Substitutions in a minibinder against a Curtobacterium nucleotidyltransferase

The starting design was a 72-residue minibinder that laid one strand and two helices against a nucleotidyltransferase from Curtobacterium. All structures and effects on binding were computed, and none was tested experimentally.

Target sequence: MIMRGIVLPAMDGRGLLPPAAHPYLATLEELHERFVVEAPFREQRQRVFDALSLYAALVWDALPSARLRIDGGFITHKTWAAPEDADVVVVYDKPTPPGGLDRVVRASLFTMSDVTAVIANKPAALDKVAVMGGLIDAYPAPADKPALLEYWDRMWSNVTGPGKTLLEGERKGYVEVTNPNAEQ

Starting binder: MKEKVKKVAELLLIFFPDFEVSIDGGIIKPRNKKGKPLGVVKVGKSSLTINLDTDDEVDEDDVLLNLGAAIR

The two are predicted to dock like this:
């Protein structure tokens, strides 16, 4: 059996993935083992994982090459509260498949506030969306915007403590999942 | 609120790196390098109003989606 050379590292003494220059590559099966089976609050984590698994399938139906960068309390072994959701950045290549991004938007697969906009004389409106009943927080990131990818890397490497308080100077790792059924 | 406004302003500058912005409460006021007003972005608690008069070549859908998601 030929395995990928990268396995999620052990959680460190803080219950976090160690900091890294890049997200750790993992499968959904590896996420389930590490962040549901081996983690505290298994029942709530299973609900979040079921939502994440379905979310990934729906996104990949529309954007087969998208990479899901996953963070939040779900990607920790924190013990003071069950994670309420998983935080996901959907990194999508440009050009998208015809209508692919629109399919994701129309399926309510990006977290959204109420938006009213006119940009370069083009009007638009978006309604508020809580993805999967709030079990997923999902953000778009076009892969051809390195400054945006750097912004999310910074956000996803931050550590928060009880009460969602930012722990200054603390860094951690996070995970990337790719489509196991992506065809070239 | 102040953090949400800063986040939206940071993302706006990612998509429009040549903008200069000033912030007055929940209102972001972009200008070009010559000081010409380019519109307004109003940041509410769970809402966003964007009015941008720009000739910059951008994917308006990417701008809309990224700014709209940021204030969650």
């Amino acid at each position: 059996m030929i395995m990928r050379g990268i396995v999620l590292p052990a959680m460190d003494g803080r219950g976090l993935l160690p900091p890294a220059a890049h997200p750790y590559l993992a499968t959904l099966e590896e996420l389930h083992e590490r962040f549901v089976v081996e983690a505290p609050f298994r029942e709530q984590r299973q609900r979040v994982f079921d939502a994440l698994s379905l979310y990934a399938a729906l996104v990949w139906d529309a954007l087969p090459s998208a990479r899901l960068r996953i963070d939040g309390g779900f990607i920790t072994h924190k013990t003071w509260a069950a994670p309420e959701d998983a935080d996901v950045v959907v990194v999508y290549d440009k050009p998208t498949p015809p209508g692919g991004l629109d399919r994701v938007v129309r399926a309510s697969l990006f977290t959204m506030s109420d938006v009213t906009a006119v940009i370069a004389n083009k009007p638009a409106a978006l309604d508020k969306v809580a993805v999967m009943g709030g079990l997923i927080d999902a953000y778009p990131a076009p892969a051809d915007k390195p400054a945006l990818l750097e912004y999310w890397d910074r956000m996803w490497s931050n550590v928060t403590g009880p009460g969602k308080t930012l722990l200054e100077g603390e860094r951690k790792g996070y995970v990337e999942v790719t489509n196991p059924n992506a065809e070239q | 609120m102040k953090e949400k406004v800063k986040k939206v302003a940071e993302l706006l500058l990612i998509f429009f790196p040549d903008f200069e912005v000033s912030i007055d409460g929940g209102i972001i006021k972009p200008r070009n390098k010559k000081g010409k007003p380019l519109g307004v972005v109003k940041v509410g608690k769970s809402s966003l109003t964007i009015n941008l008069d720009t000739d910059d070549e951008v994917d308006e859908d990417d701008v809309l989606l990224n700014l709209g998601a940021a204030i969650r």

Binder Leu48, Ile50 and Leu52 paired backbone to backbone with the target segment from Asp114 to Ala120. On the binder's first helix, Glu10, Leu11 and Ile14 gathered around target Tyr151. Its second helix set Leu64 and Leu65 against hydrophobic side chains and ended near Arg72, which formed a salt bridge with target Asp137. Each round began from the best design so far, the parent sequence.

Round 1 looked at Leu11Met, Ile50Gln and Asn66Trp. The predicted call was much weaker binding, and the variant could not be placed reliably. In the parent, Ile50 had rested on target Ala117 and Ile119, a nonpolar patch that may suit glutamine poorly. Leu11 had met target Tyr151, and Asn66 had only grazed the surface. Without a dependable pose, no single cause could be identified.

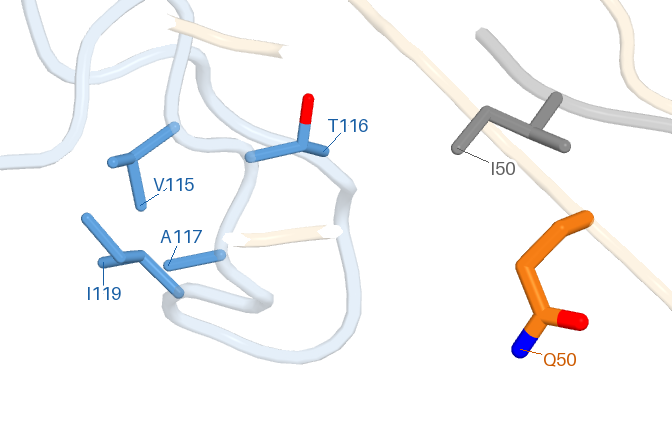
Ile50Gln beside target Val115, Ala117 and Ile119, with the old side chain gray, the new one orange and target residues blue. These views use one predicted model apiece and draw its polar contacts as dashes; the text counts only contacts that most of the models share.

Round 2 made Ile14Ala and Asn66Gln, and modeled binding was severely impaired. Ala14 still touched target Ala147 and Leu148 but fell short of Tyr151. Gln66 gained a hydrogen bond to the backbone of target Pro140 and leaned on Leu148. The lost cover over the tyrosine may have outweighed those gains.

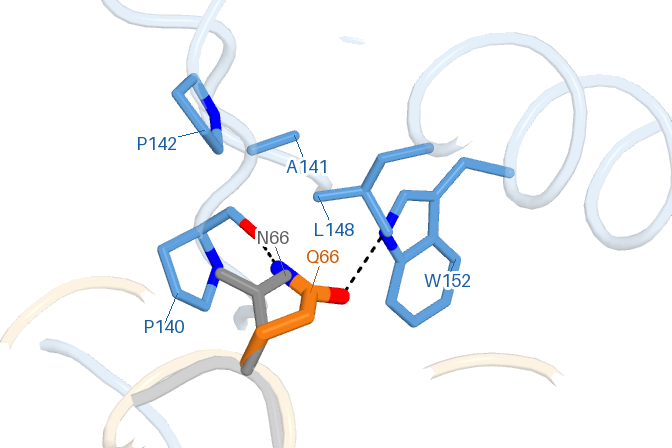
Asn66Gln among target Pro140, Pro142, Leu148 and Trp152.

After Lys4Ile, Gly68Glu and Ala69Ser in round 3, the binder was expected to bind far more loosely. Position 4 stayed off the interface. Glu68 added contacts with target Met112 and Val115, and Ser69 reached Trp152, but binder Asp62 and Leu65 lost target Pro142 and Leu101, respectively. Making room for a side chain at position 68 may have unsettled the second helix.

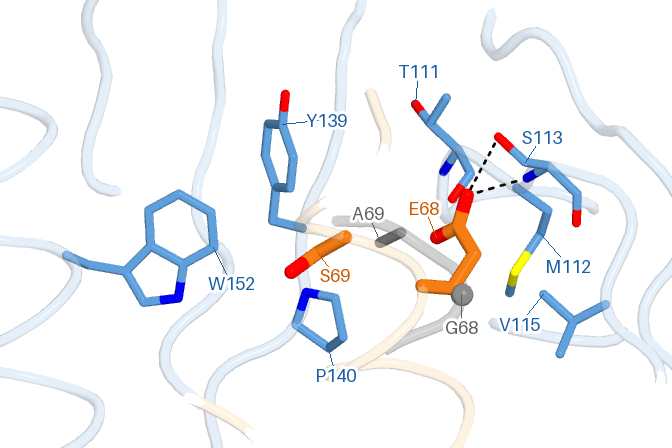
Gly68Glu and Ala69Ser with target Met112, Ser113, Val115, Tyr139 and Trp152.

Under Glu10Tyr and Phe15Val in round 4, predicted affinity dropped steeply, and no trustworthy pose emerged. Glu10 had formed a salt bridge with target Arg154, which neutral tyrosine could not reproduce. Phe15 had lain against target Lys145, where valine would offer less surface. Either loss could have mattered.

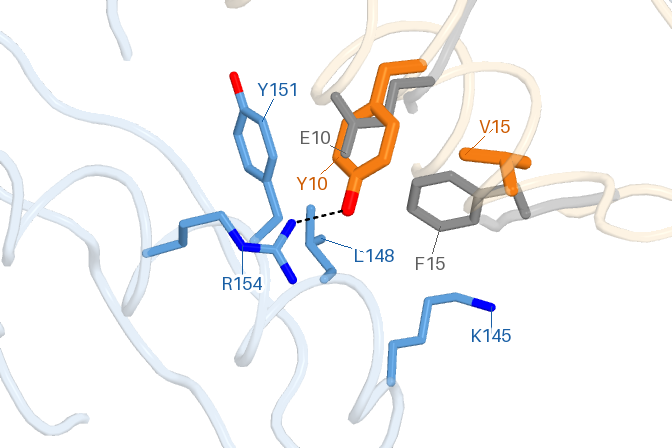
Glu10Tyr and Phe15Val with target Lys145, Leu148, Tyr151 and Arg154.

Round 5 put Ile14Gln, Ser46Gln and Leu64Ser in the binder, giving a much poorer predicted binder than the parent sequence. Its placement was uncertain. Ser46 had bonded to target Asp114 through its backbone, whereas Ile14 had covered the Tyr151 patch and Leu64 had met target Val115 and Leu126. Turning two hydrophobic contacts polar was a plausible cause.

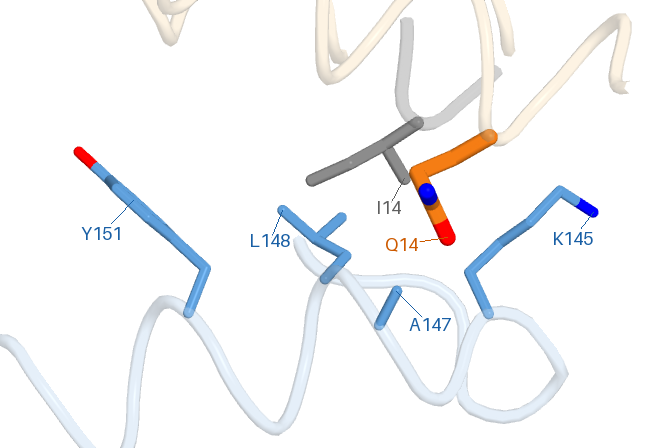
Ile14Gln beside target Lys145, Ala147, Leu148 and Tyr151.

In round 6, modeling indicated that Ile14Glu, Phe15Ala and Leu65Ala greatly weakened the interface, again leaving no reliable pose. Leu65 had nestled among target Leu101, Val105 and Phe110. Shortening it while stripping two hydrophobic residues from the first helix presumably loosened both helices. The starting design remained the parent.

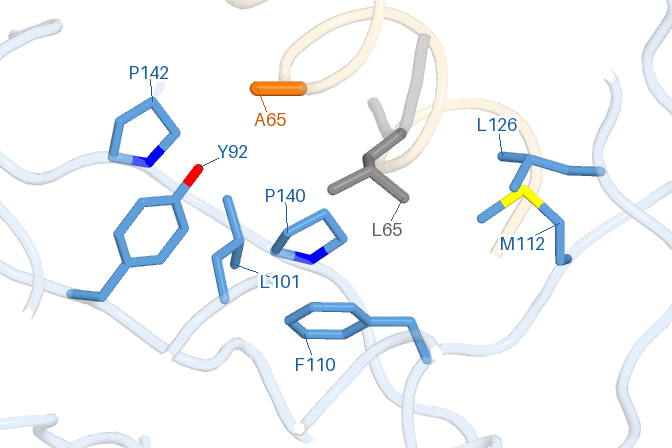
Leu65Ala, with the variant overlaid on the earlier design's pose, near target Leu101, Phe110, Met112 and Pro140.

Round 7 looked at Gly26Asn, Asp56Glu and Asp61Phe. The predicted call was much stronger binding. Asp61 had made no lasting contact, whereas Phe61 settled on target Val105, taking over from Leu65. Binder Phe15 also gained target Leu148, and Ile50 gained Val115. Loop positions 26 and 56 stayed off the interface, so replacing a charge with a ring beside a hydrophobic patch was the likeliest explanation, though it was not tested alone. All three substitutions entered the parent sequence.

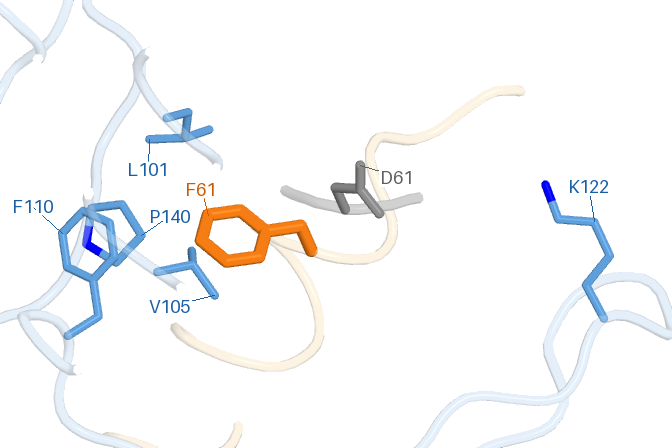
Asp61Phe with target Leu101, Val105 and Phe110.

Round 8 made Lys7Arg, Leu11Pro and Ser47Glu, and computed binding was impaired. The contacts changed too little to explain it: Arg7 brushed target Tyr151, Pro11 still met that ring, and Glu47 stayed against Asp114. Proline may have strained the first helix, or the two neighboring acids may have repelled each other.

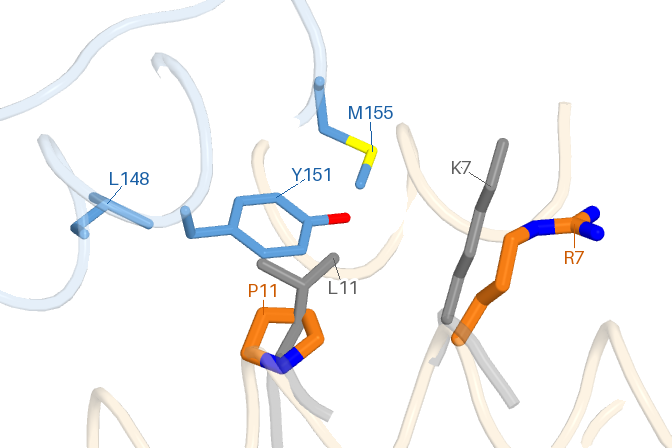
Leu11Pro and Lys7Arg near target Leu148, Tyr151 and Met155.

After Phe15Asp and Leu52Met in round 9, the binder was predicted to hold far more loosely. Asp15 formed a salt bridge with target Lys145 but gave up the ring's packing against Lys145 and Leu148. Met52 kept the strand's hydrogen bonds and lost target Ile119. The new charge pair apparently could not make up for the lost nonpolar contact.

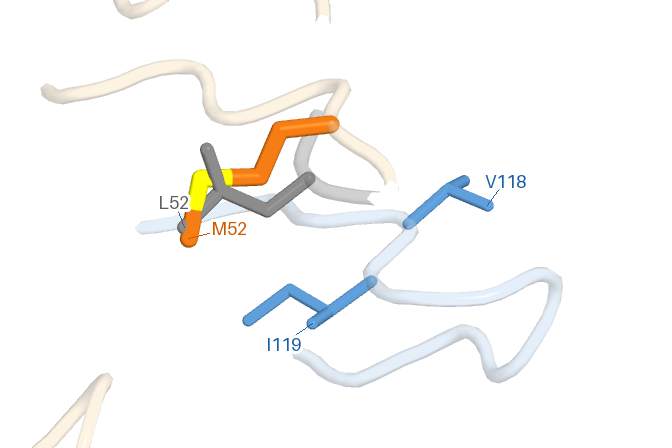
Leu52Met beside target Val118 and Ile119.

Under Leu48Gln, Glu60Ala and Asn66Phe in round 10, estimated affinity fell sharply. Gln48 stayed paired with the target strand but let go of Val115, and Ala60 lost a salt bridge to target Lys122. In the current parent, Asn66 had hydrogen-bonded to target Trp152 and the Pro140 backbone. Phenylalanine could make neither bond and found no stable contact. Any of the three could have contributed.

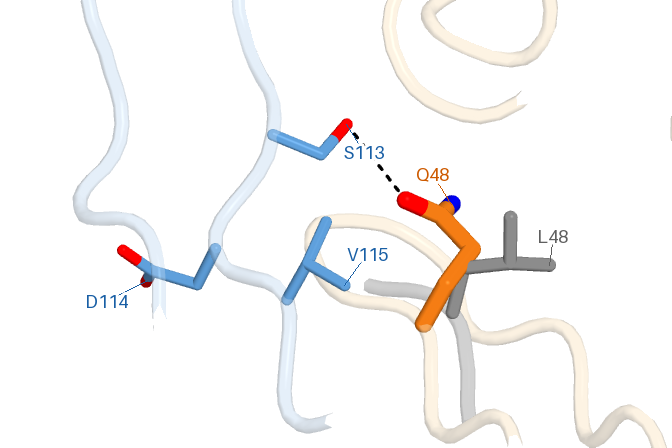
Leu48Gln with target Ser113, Asp114 and Val115.

Round 11 put Lys7Arg and Arg72Gln in the binder, which was predicted to be about on par with the parent sequence. Position 7 remained peripheral. Gln72 lost the salt bridge to target Asp137 but hydrogen-bonded to Ser113 and lay against Thr111 and Tyr139, perhaps an even trade. Neither substitution was carried forward.

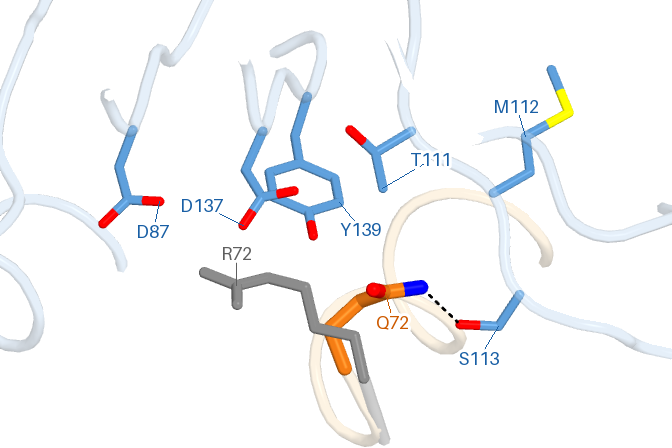
Arg72Gln among target Thr111, Ser113, Asp137 and Tyr139.

In round 12, modeling indicated that Leu48Met and Ile50Trp weakened the interface by a wide margin. Both positions kept their backbone hydrogen bonds, and Trp50 still covered target Ala117 and Ile119. However, both lost target Val115, and binder Leu52 slipped off Ile119. This suggested that strand pairing also needed closely fitting side chains.

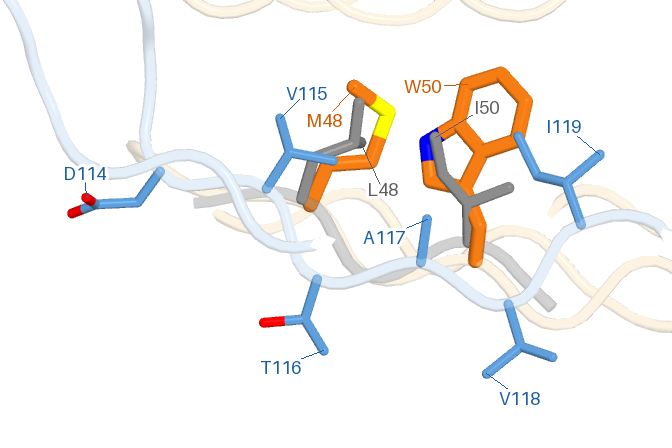
Ile50Trp and Leu48Met along the target segment from Asp114 to Ile119.

Round 13 looked at Ser46Asp and Glu60Ile. The predicted call was stronger binding. Position 46 only skimmed target Asp114, before and after. Ile60 exchanged the salt bridge with target Lys122 for contact with Ile119, which binder Ile50 and Leu52 also touched. Extending that hydrophobic cluster may have been worth more than the charge pair, although the two substitutions were not separated. Both joined the parent sequence.

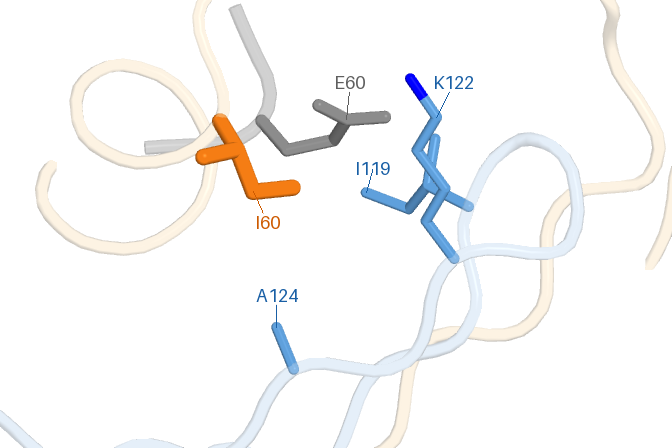
Glu60Ile with target Ile119, Lys122 and Ala124.

Round 14 made Glu10Phe, Phe61Trp and Arg72Trp, and modeled binding was impaired. Trp61 added target Leu101 and Leu126, and Trp72 spread onto Met112, Lys128, Val129 and Ala130. Yet the salt bridges to target Arg154 and Asp137 disappeared, and binder Leu11 and Ile14 left Tyr151. The broader aromatic contacts seemingly did not repay those losses.

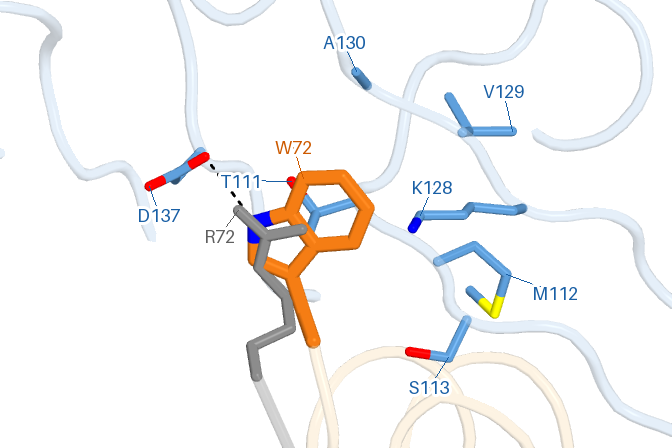
Arg72Trp near target Thr111, Met112, Lys128, Val129, Ala130 and Asp137.

After Thr49Gln and Gly68Tyr in round 15, the binder was expected to bind much more loosely. Position 49 stayed at the fringe of target Thr116. Tyr68 contacted target Thr111, Met112, Ser113 and Val115, but the backbone hydrogen bond to Ser113 was gone, as was binder Ile71's contact with that serine. As with glutamate earlier, added bulk may have disturbed the helix's close approach.

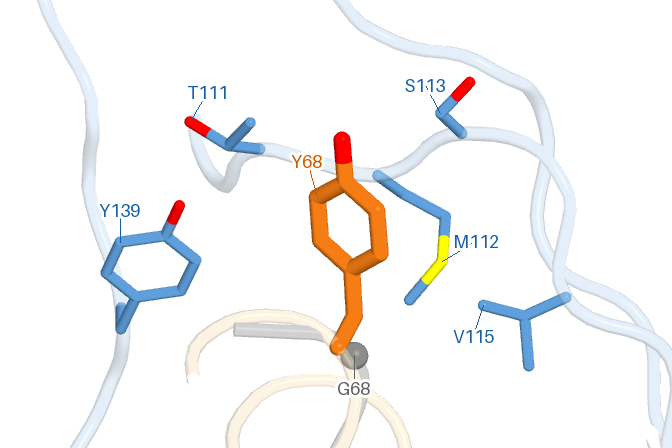
Gly68Tyr with target Thr111, Met112, Ser113 and Val115.

The best design overall came from round 13 and carried Gly26Asn, Ser46Asp, Asp56Glu, Glu60Ile and Asp61Phe. It was predicted to bind far better than the start, with a confidently modeled interface.

Final binder: MKEKVKKVAELLLIFFPDFEVSIDGNIIKPRNKKGKPLGVVKVGKDSLTINLDTDEEVDIFDVLLNLGAAIR

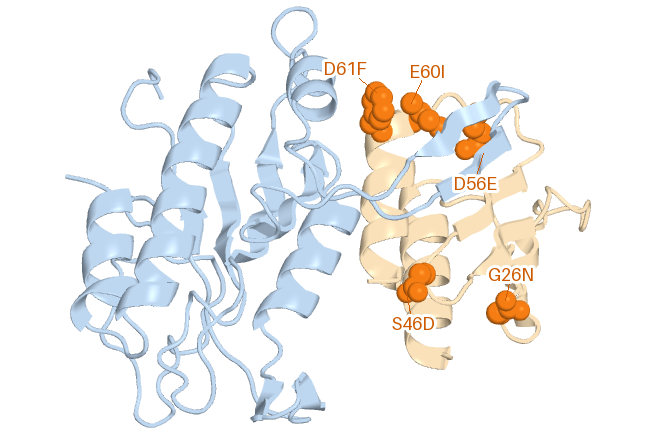
The final complex, with the target pale blue, the binder pale orange and side chains that differ from the start as orange spheres.

For this target, the predictions favored a binder strand paired along Asp114 to Ala120, with aliphatic Leu48, Ile50 and Leu52 covering target Val115, Ala117 and Ile119. On the second helix they favored hydrophobic Ile60 and Phe61 facing target Ile119 and Val105, leucines at 64 and 65, a hydrogen-bonding Asn66, and glycine at 68 beside target Ser113. On the first helix they favored nonpolar Leu11, Ile14 and Phe15 around target Leu148 and Tyr151, with Glu10 paired to Arg154. Binder position 72 appeared to accept arginine or glutamine.

Because substitutions always came in groups, the lessons for single positions remained inferences. The predictions argued against shrinking the hydrophobic anchors or making them polar, enlarging positions 50, 66 or 68, and putting proline in the first helix. Extra contacts were no guarantee of better predicted binding when established ones were lost.